# A nanobody on the helical face of a Fido domain

The surface covered by the binder lay across helices of a bacterial Fido domain-containing protein. It combined a tryptophan and several aliphatic side chains with acidic and basic neighbours. The binder was a 125-residue nanobody, which met this face with all three of its variable loops (CDR1, CDR2 and CDR3). All structures and effects reported here were computed, not measured.

Target sequence: MNWITIEELILIHEWVIKETGGVHGITNPGGLESALTRPFTTFKGQGLFPDLWSKVAALIHSLVSFHPFADGNKRTALVAADVWSVAFLQGQKGACPL

Starting nanobody: QVQLVETGGGLVQTGGSLRLSCKASGRNFVVLTTGWFRQAPGKERDFVAKIIRLFGSTTYADSVKGRFTISRDNASNMVYLLMNNLKPEDTAVYYCAAEVLRFGGKSFPRGYDYWGQGTQVTVSS

Predicted structure:
């Protein structure tokens, strides 16, 4: 299963600021990288976030908590979660009714 | 491949109403924004209205504000344009368009990437 890349997340953020307003920019690049890697953290040899829903929740929480962007962190988190959920559902089904 | 299909166009008298529908089909993309545009004979394509899927926020051209309503039905994945108090100047081919982010792609959304074939709306006096 493909996960959201850092480039995709930056593109989502730029779109969010363009469409809904705010300040462009990355103020905590380490936090951005950490937010993308945290859903795959292991504890005692097991994934801490074992399913899609928990991985998406971890991503949202990390983007809100780490504030990697100057503005629009919550909005970006919501769009990223939506993009990933749509891609997962389309990849899990043989035929999308959309 | 992504397809957009408009329905609901037709002939209507001045002051009348129509509801246009837009259905998107396809794979491996996320529709961020759905918009309606129109093109009268001999004129360029003009913006009418847009809706941001996730946030539900809407934007309207000044010429249609208060008369047209864009909405989205999450259950059917349909976008609608309800056109009330129609005027002869609203006569045009109406196009549905989608701004997308293709999953796994490198392209930034730079406007509307996908367009329907259009539906004719004719408002008679």
């Amino acid at each position: 299963m493909n996960w959201i890349t850092i480039e995709e997340l930056i593109l989502i953020h730029e779109w969010v600021i363009k469409e809904t307003g705010g300040v462009h920019g990355i103020t905590n690049p380490g936090g951005l990288e950490s937010a993308l890697t945290r859903p795959f953290t292991t504890f005692k040899g097991q994934g801490l976030f074992p399913d899609l829903w928990s991985k998406v929740a971890a991503l949202i929480h990390s983007l809100v908590s780490f504030h990697p962007f100057a503005d629009g962190n919550k909005r970006t988190a919501l769009v990223a979660a939506d993009v990933w959920s749509v891609a997962f559902l389309q990849g899990q089904k043989g035929a999308c009714p959309l | 491949q992504v397809q957009l299909v408009e329905t609901g166009g037709g002939l209507v008298q001045t002051g009348g109403s129509l509801r246009l529908s837009c259905k998107a089909s396809g794979r491996n993309f996320v529709v961020l924004t759905t918009g309606w545009f129109r093109q009268a004979p001999g004129k360029e394509r003009d913006f009418v209205a847009k809706i941001i899927r996730l946030f539900g926020s809407t934007t309207y051209a000044d010429s249609v504000k208060g008369r047209f309503t864009i909405s989205r039905d999450n259950a059917s994945n349909m976008v609608y344009l309800l056109m009330n108090n129609l005027k002869p100047e609203d006569t045009a081919v109406y196009y549905c368009a989608a701004e997308v982010l293709r999953f796994g792609g490198k392209s930034f959304p730079r406007g509307y990437d996908y367009w329907g074939q259009g539906t004719q709306v004719t408002v008679s006096s």

Numbering runs sequentially along each chain and follows no antibody scheme. Every substitution was made in the binder, and each mutant was built from and compared with the running best, initially the starting nanobody.

## 1. V30T + L54V

V30 in CDR1 lay against target V83 and V86, and L54 in CDR2 against target L78, V79 and D82. The model suggested that the pair left affinity higher than before, and the mutant became the running best.

Both new residues kept the same partners, while binder F103 exchanged target W84 for V86. A shorter side chain may have fitted position 54 better, although neither substitution could be credited alone.

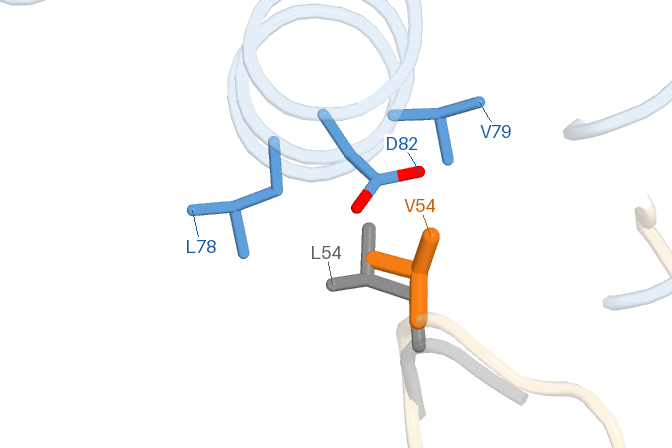
L54V beside target L78, V79 and D82, with the old side chain in gray, the new one in orange and target residues in blue. In every panel, a dashed line is a polar contact in that particular model; a bond that most other predictions lack is treated as absent in the text.

## 2. L32R + F103V

L32 in CDR1 touched target W15, and F103 in CDR3 covered target V83, V86 and A87. With these substitutions, the binder was predicted to grip the target far worse.

The model could not place the mutant reliably, so its contacts could not be read. Introducing a charge at one nonpolar site while removing a ring from another was a plausible cause.

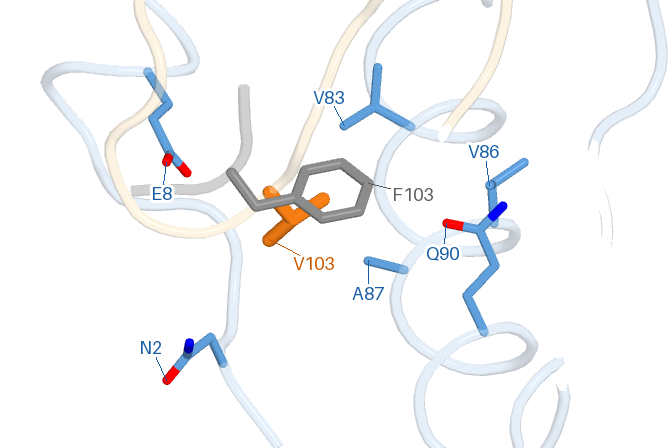
F103V with target V83, V86, A87 and nearby residues.

## 3. R102Q + S107L

In CDR3, R102 grazed target E8, while S107 had no lasting partner. Carrying both substitutions, the binder was expected to underperform the running best.

Q102 made no consistent contact, and L107 settled against target E8. That acid may have been poorly served by losing a nearby positive charge and gaining a hydrocarbon neighbour.

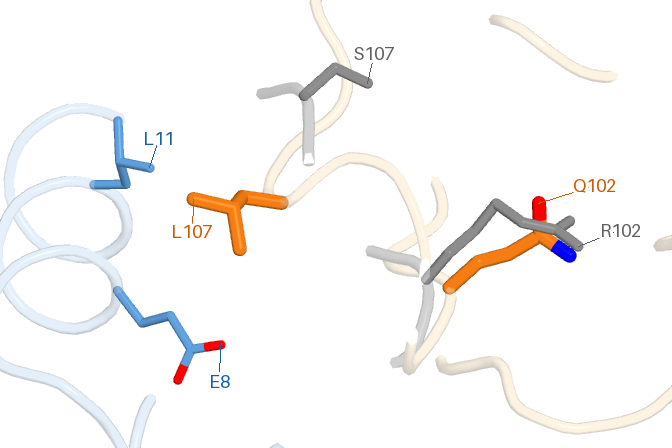
R102Q + S107L near target E8 and L11, with the old binder laid onto the new pose.

## 4. V54L + F108L

V54 contacted target L78, V79 and D82, and F108 in CDR3 rested on target L11 and W15. Together, the changes decreased the binder's predicted affinity.

L54 had the same partners as valine, whereas L108 reached only L11. Either the longer side chain at 54 or the lost aromatic contact could have been responsible.

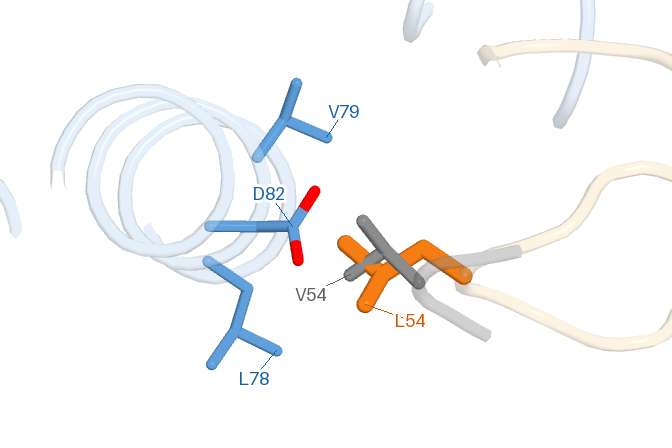
V54L beside target L78, V79 and D82.

## 5. T30V + I52L

T30 sat against target V83 and V86, and I52 in CDR2 against target W15. When this pair was tried, modelled binding rose, and the mutant became the running best.

The restored V30 kept the same partners, and L52 reached target E19 as well as W15. The hydrogen bond to W15 passed from binder E99 to T33. Binder L101 and P109 gained target L11, while F103 lost V86 and F108 lost W15. Better seating around the tryptophan may have helped, as may a fully nonpolar residue facing the two valines.

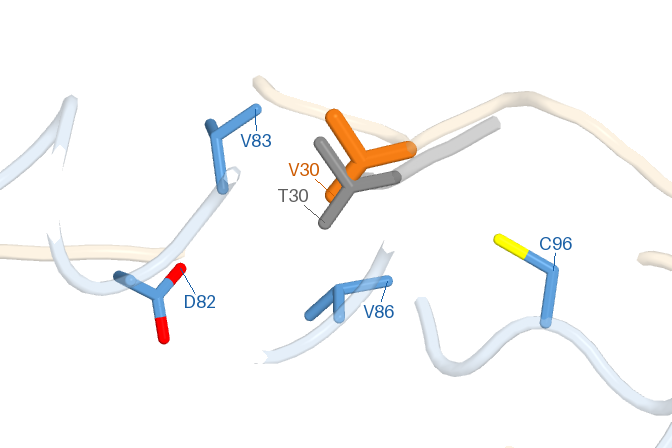
T30V near target D82, V83, V86 and C96.

## 6. V54T

V54 lay against nonpolar L78 and V79 and acidic D82 of the target. The model suggested that V54T left affinity higher than before, and it was carried into the running best.

T54 retained these contacts and added a hydrogen bond to D82. Threonine is nearly the shape of valine, with a hydroxyl replacing one methyl, so it probably satisfied the acid without disturbing the fit. Here the gain belonged to a single substitution.

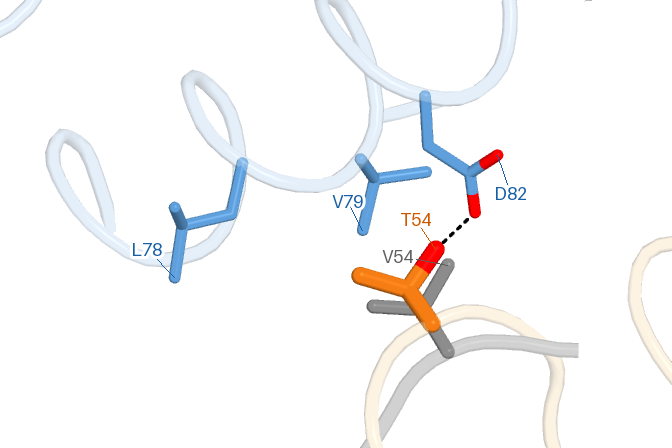
V54T beside target L78, V79 and D82.

## 7. F108L

By this stage, F108 contacted only target L11. With F108L, the binder was predicted to grip about as well as before, and the running best kept phenylalanine.

Leucine maintained the contact, so a ring seemed unnecessary. This pointed toward V54L as the liability in mutant 4, although F108 had also touched W15 in that earlier background.

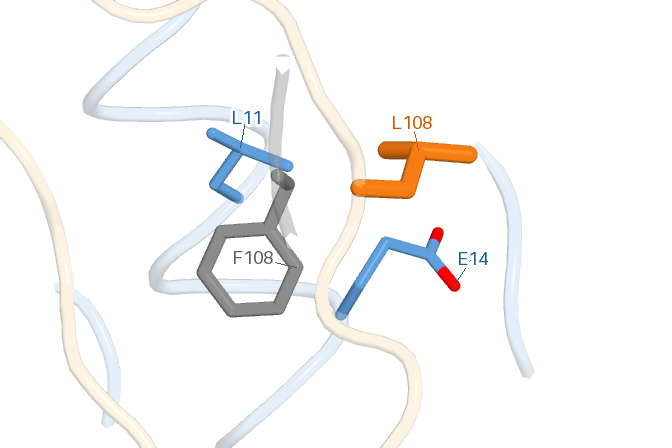
F108L near target L11 and E14.

## 8. V30Y + L32Y

V30 faced target V83 and V86, and L32 faced target W15. With both tyrosines included, the binder was expected to fall far short of the running best.

No dependable binding arrangement emerged. Two rigid rings with polar tips may have been hard to accommodate on this nonpolar patch, but there were no reliable contacts to support that explanation.

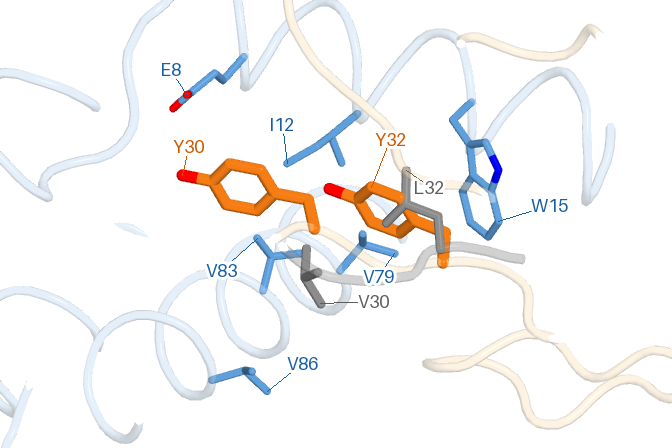
V30Y + L32Y with target W15, V79, V83, V86 and nearby residues.

## 9. R53K + T54I

Both CDR2 residues engaged target D82. R53 lay along it and formed a salt bridge, while T54 hydrogen-bonded to it and touched target L78 and V79. The paired change greatly decreased predicted affinity.

K53 kept only the salt bridge, and I54 kept the three neighbours without the hydrogen bond. Target W15 also switched its hydrogen bond from binder T33 back to E99. Poorer complementarity around D82 was the likeliest reason, as a matching charge did not preserve the result.

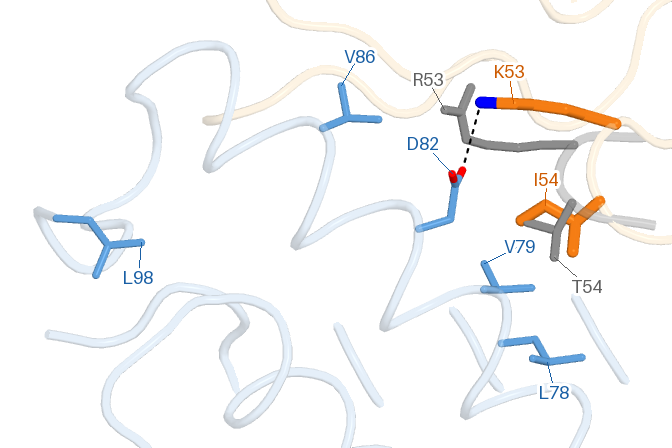
R53K + T54I near target L78, V79 and D82.

## 10. L32Y + T33L

L32 rested on target W15, to which T33 in CDR1 made a hydrogen bond. When these substitutions were tried, modelled binding dropped sharply.

The binder moved on the target. Y32 touched W15, V79 and V83 and hydrogen-bonded to the V83 backbone, but L33 only brushed W15 and E19. Binder T54 no longer nestled against D82, and F55 left W15. The new tyrosine contacts apparently did not make up for disturbing the existing ones.

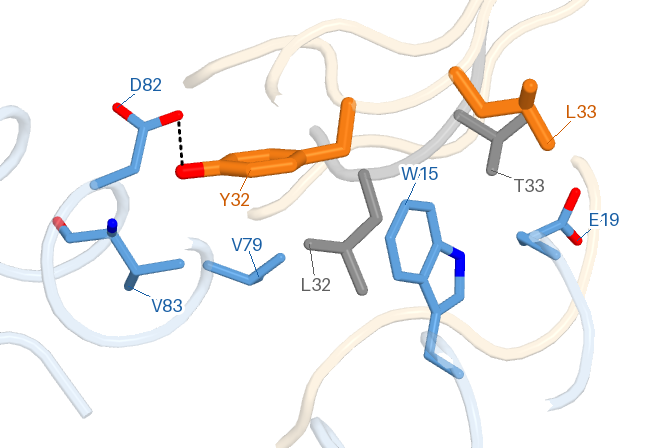
L32Y + T33L among target W15, E19, V79, D82 and V83.

## 11. F108Y

F108 had target L11 as its partner. The model suggested that F108Y left affinity about where it was, and the running best stood.

Y108 made only glancing contact with L11. Together with the leucine result, this implied that the side chain at 108 contributed little.

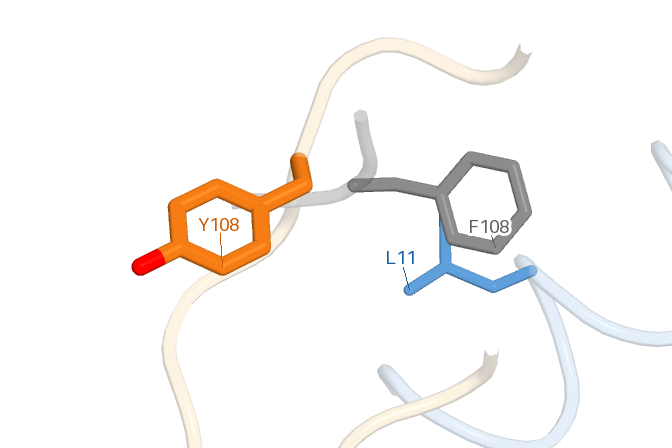
F108Y beside target L11.

## 12. F29A + R53N

The backbone of F29 in CDR1 hydrogen-bonded to target Q90, and R53 formed its salt bridge along target D82. With this pair, the binder was predicted to grip the target worse.

A29 lost the Q90 bond and merely skimmed target L98, while N53 found no regular partner. Short, neutral asparagine could not replace the salt bridge, and removing the ring at 29 may have altered the loop backbone. New contacts from binder E99 to W15 and F108 to E14 did not compensate.

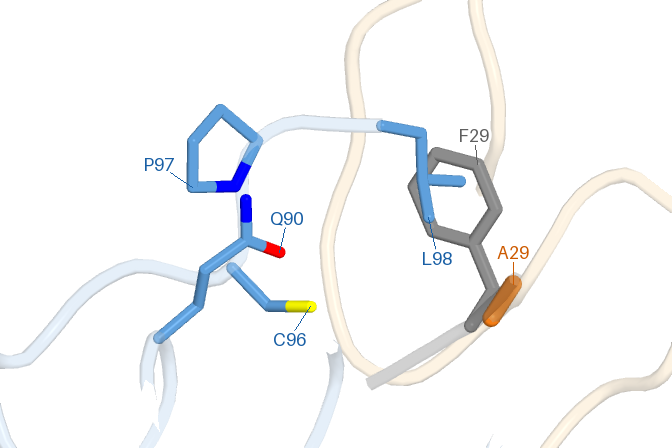
F29A near target Q90, C96, P97 and L98.

## 13. V31I + F55G

V31 in CDR1 had no persistent target partner, whereas F55 in CDR2 contacted target W15, T20, R75 and V79. Carrying both substitutions, the binder was expected to underperform the running best.

Neither new residue engaged the target consistently. The binder shifted, and T54 lost its hold on L78 and D82, including the hydrogen bond. Glycine was the likelier cause, since it removed a broad contact surface and would have made the loop more flexible.

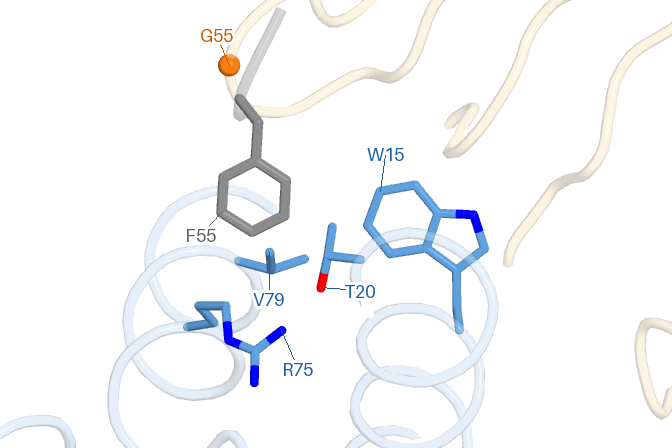
F55G with target W15, T20, R75 and V79.

## 14. L52M + F55Y

L52 touched target W15 and E19, and F55 sat among target W15, T20, R75 and V79. The combined change decreased predicted affinity.

M52 kept leucine's partners. Y55 hydrogen-bonded to the R75 backbone and lay against R75 and L78, but gave up W15, T20 and V79. Its hydroxyl may have drawn the ring out of a better position, though methionine's flexibility could also have carried a cost.

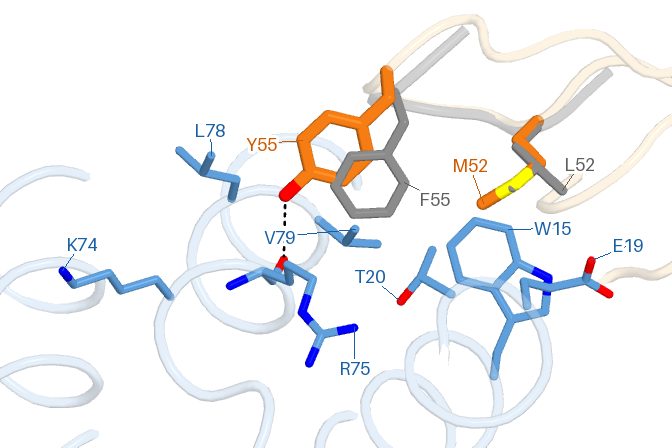
L52M + F55Y near target W15, E19, T20, R75, L78 and V79.

## 15. V30F + L32W

V30 contacted target V83 and V86, and L32 contacted target W15. When the two aromatic residues were tried, modelled binding dropped.

Both kept their partners, with F30 adding target D82 and W32 adding I12 and V79. However, binder T33 lost its hydrogen bond to W15, so the extra bulk may have disturbed the loop. The decline was milder than with two tyrosines, suggesting that size alone did not explain mutant 8.

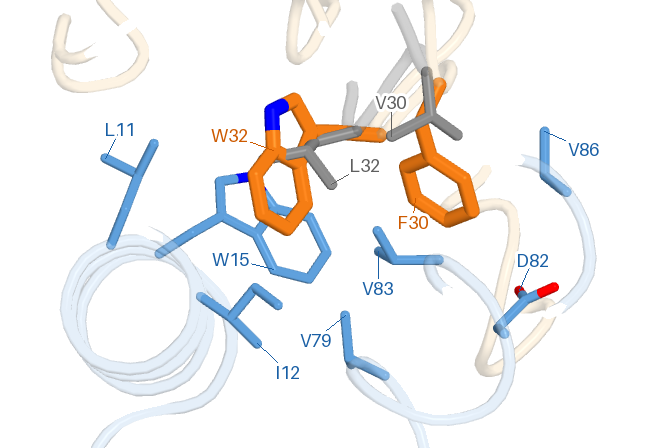
V30F + L32W among target I12, W15, V79, D82, V83 and V86.

## 16. T33L + F108Y

T33 hydrogen-bonded to target W15, and F108 touched target L11. The model suggested that this pair left affinity lower than before.

L33 lay against W15 and E19, and binder E99 took over the hydrogen bond. Y108 spread across target L11, E14, W15 and K18, while binder L52 lost E19 and F55 lost W15. Because F108Y alone had been neutral, T33L was the probable cause, putting a larger nonpolar group where a small hydroxyl had fitted.

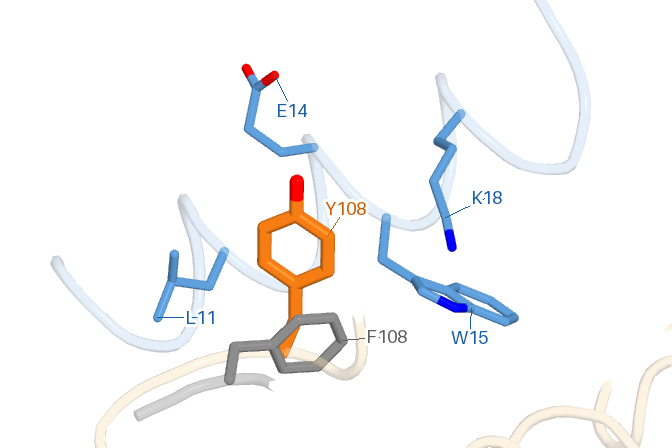
F108Y near target L11, E14, W15 and K18, with the old binder laid onto the new pose.

## 17. L32I + F55L

L32 and F55 both touched target W15, and F55 also reached T20, R75 and V79. With these substitutions, the binder was predicted to grip the target worse.

I32 stayed on W15, but L55 retained only R75 and V79. Leucine probably could not span the site as the flat ring had, although the altered branching at 32 may have contributed.

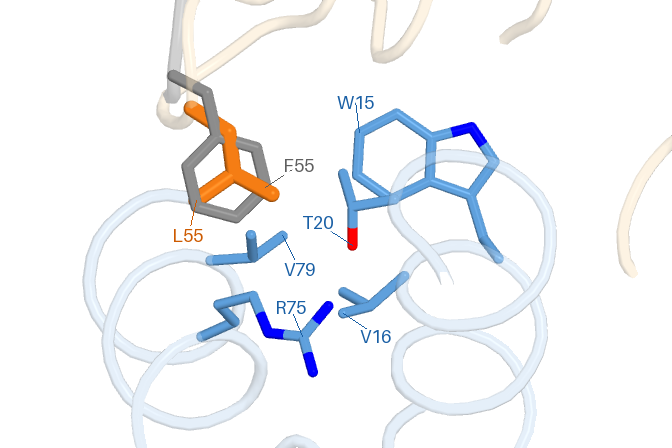
F55L near target W15, V16, T20, R75 and V79.

## What the target wants from a binder

The best design overall was mutant 6. It differed from the start by I52L + L54T, position 30 having returned to valine. Its interface was modelled with confidence, and its predicted binding was far better than that of the starting nanobody.

Final nanobody: QVQLVETGGGLVQTGGSLRLSCKASGRNFVVLTTGWFRQAPGKERDFVAKILRTFGSTTYADSVKGRFTISRDNASNMVYLLMNNLKPEDTAVYYCAAEVLRFGGKSFPRGYDYWGQGTQVTVSS

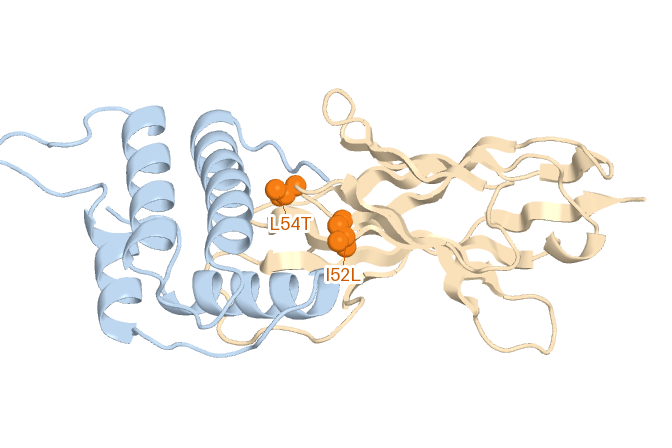
The whole final complex, with the target in pale blue, the binder in pale orange and the side chains that differ from the start as orange spheres.

The predictions favored an interface built around target W15 and D82. The clearest preference was for a small hydrogen-bonding residue, threonine, at binder position 54, next to the R53 salt bridge to D82. Around W15, they favored leucines at 32 and 52, threonine at 33 and a phenylalanine at 55 that also reached target T20, R75 and V79. Compact V30, together with F103, covered the nonpolar patch formed by target V83, V86 and A87. Most of these preferences came from paired substitutions and were correspondingly less certain.

Binder K50 and E99 formed salt bridges with target E19 and K18, and L101 covered target L11 and I12, but these positions were never varied. Position 108 tolerated leucine or tyrosine.

The predictions argued against aromatic residues at 30 and 32, a charge at 32, larger aliphatic residues at 33 and 54, and replacing R53 or F55. Added contacts often failed to improve a design, and close fit with well-placed polar partners was favored over bulk.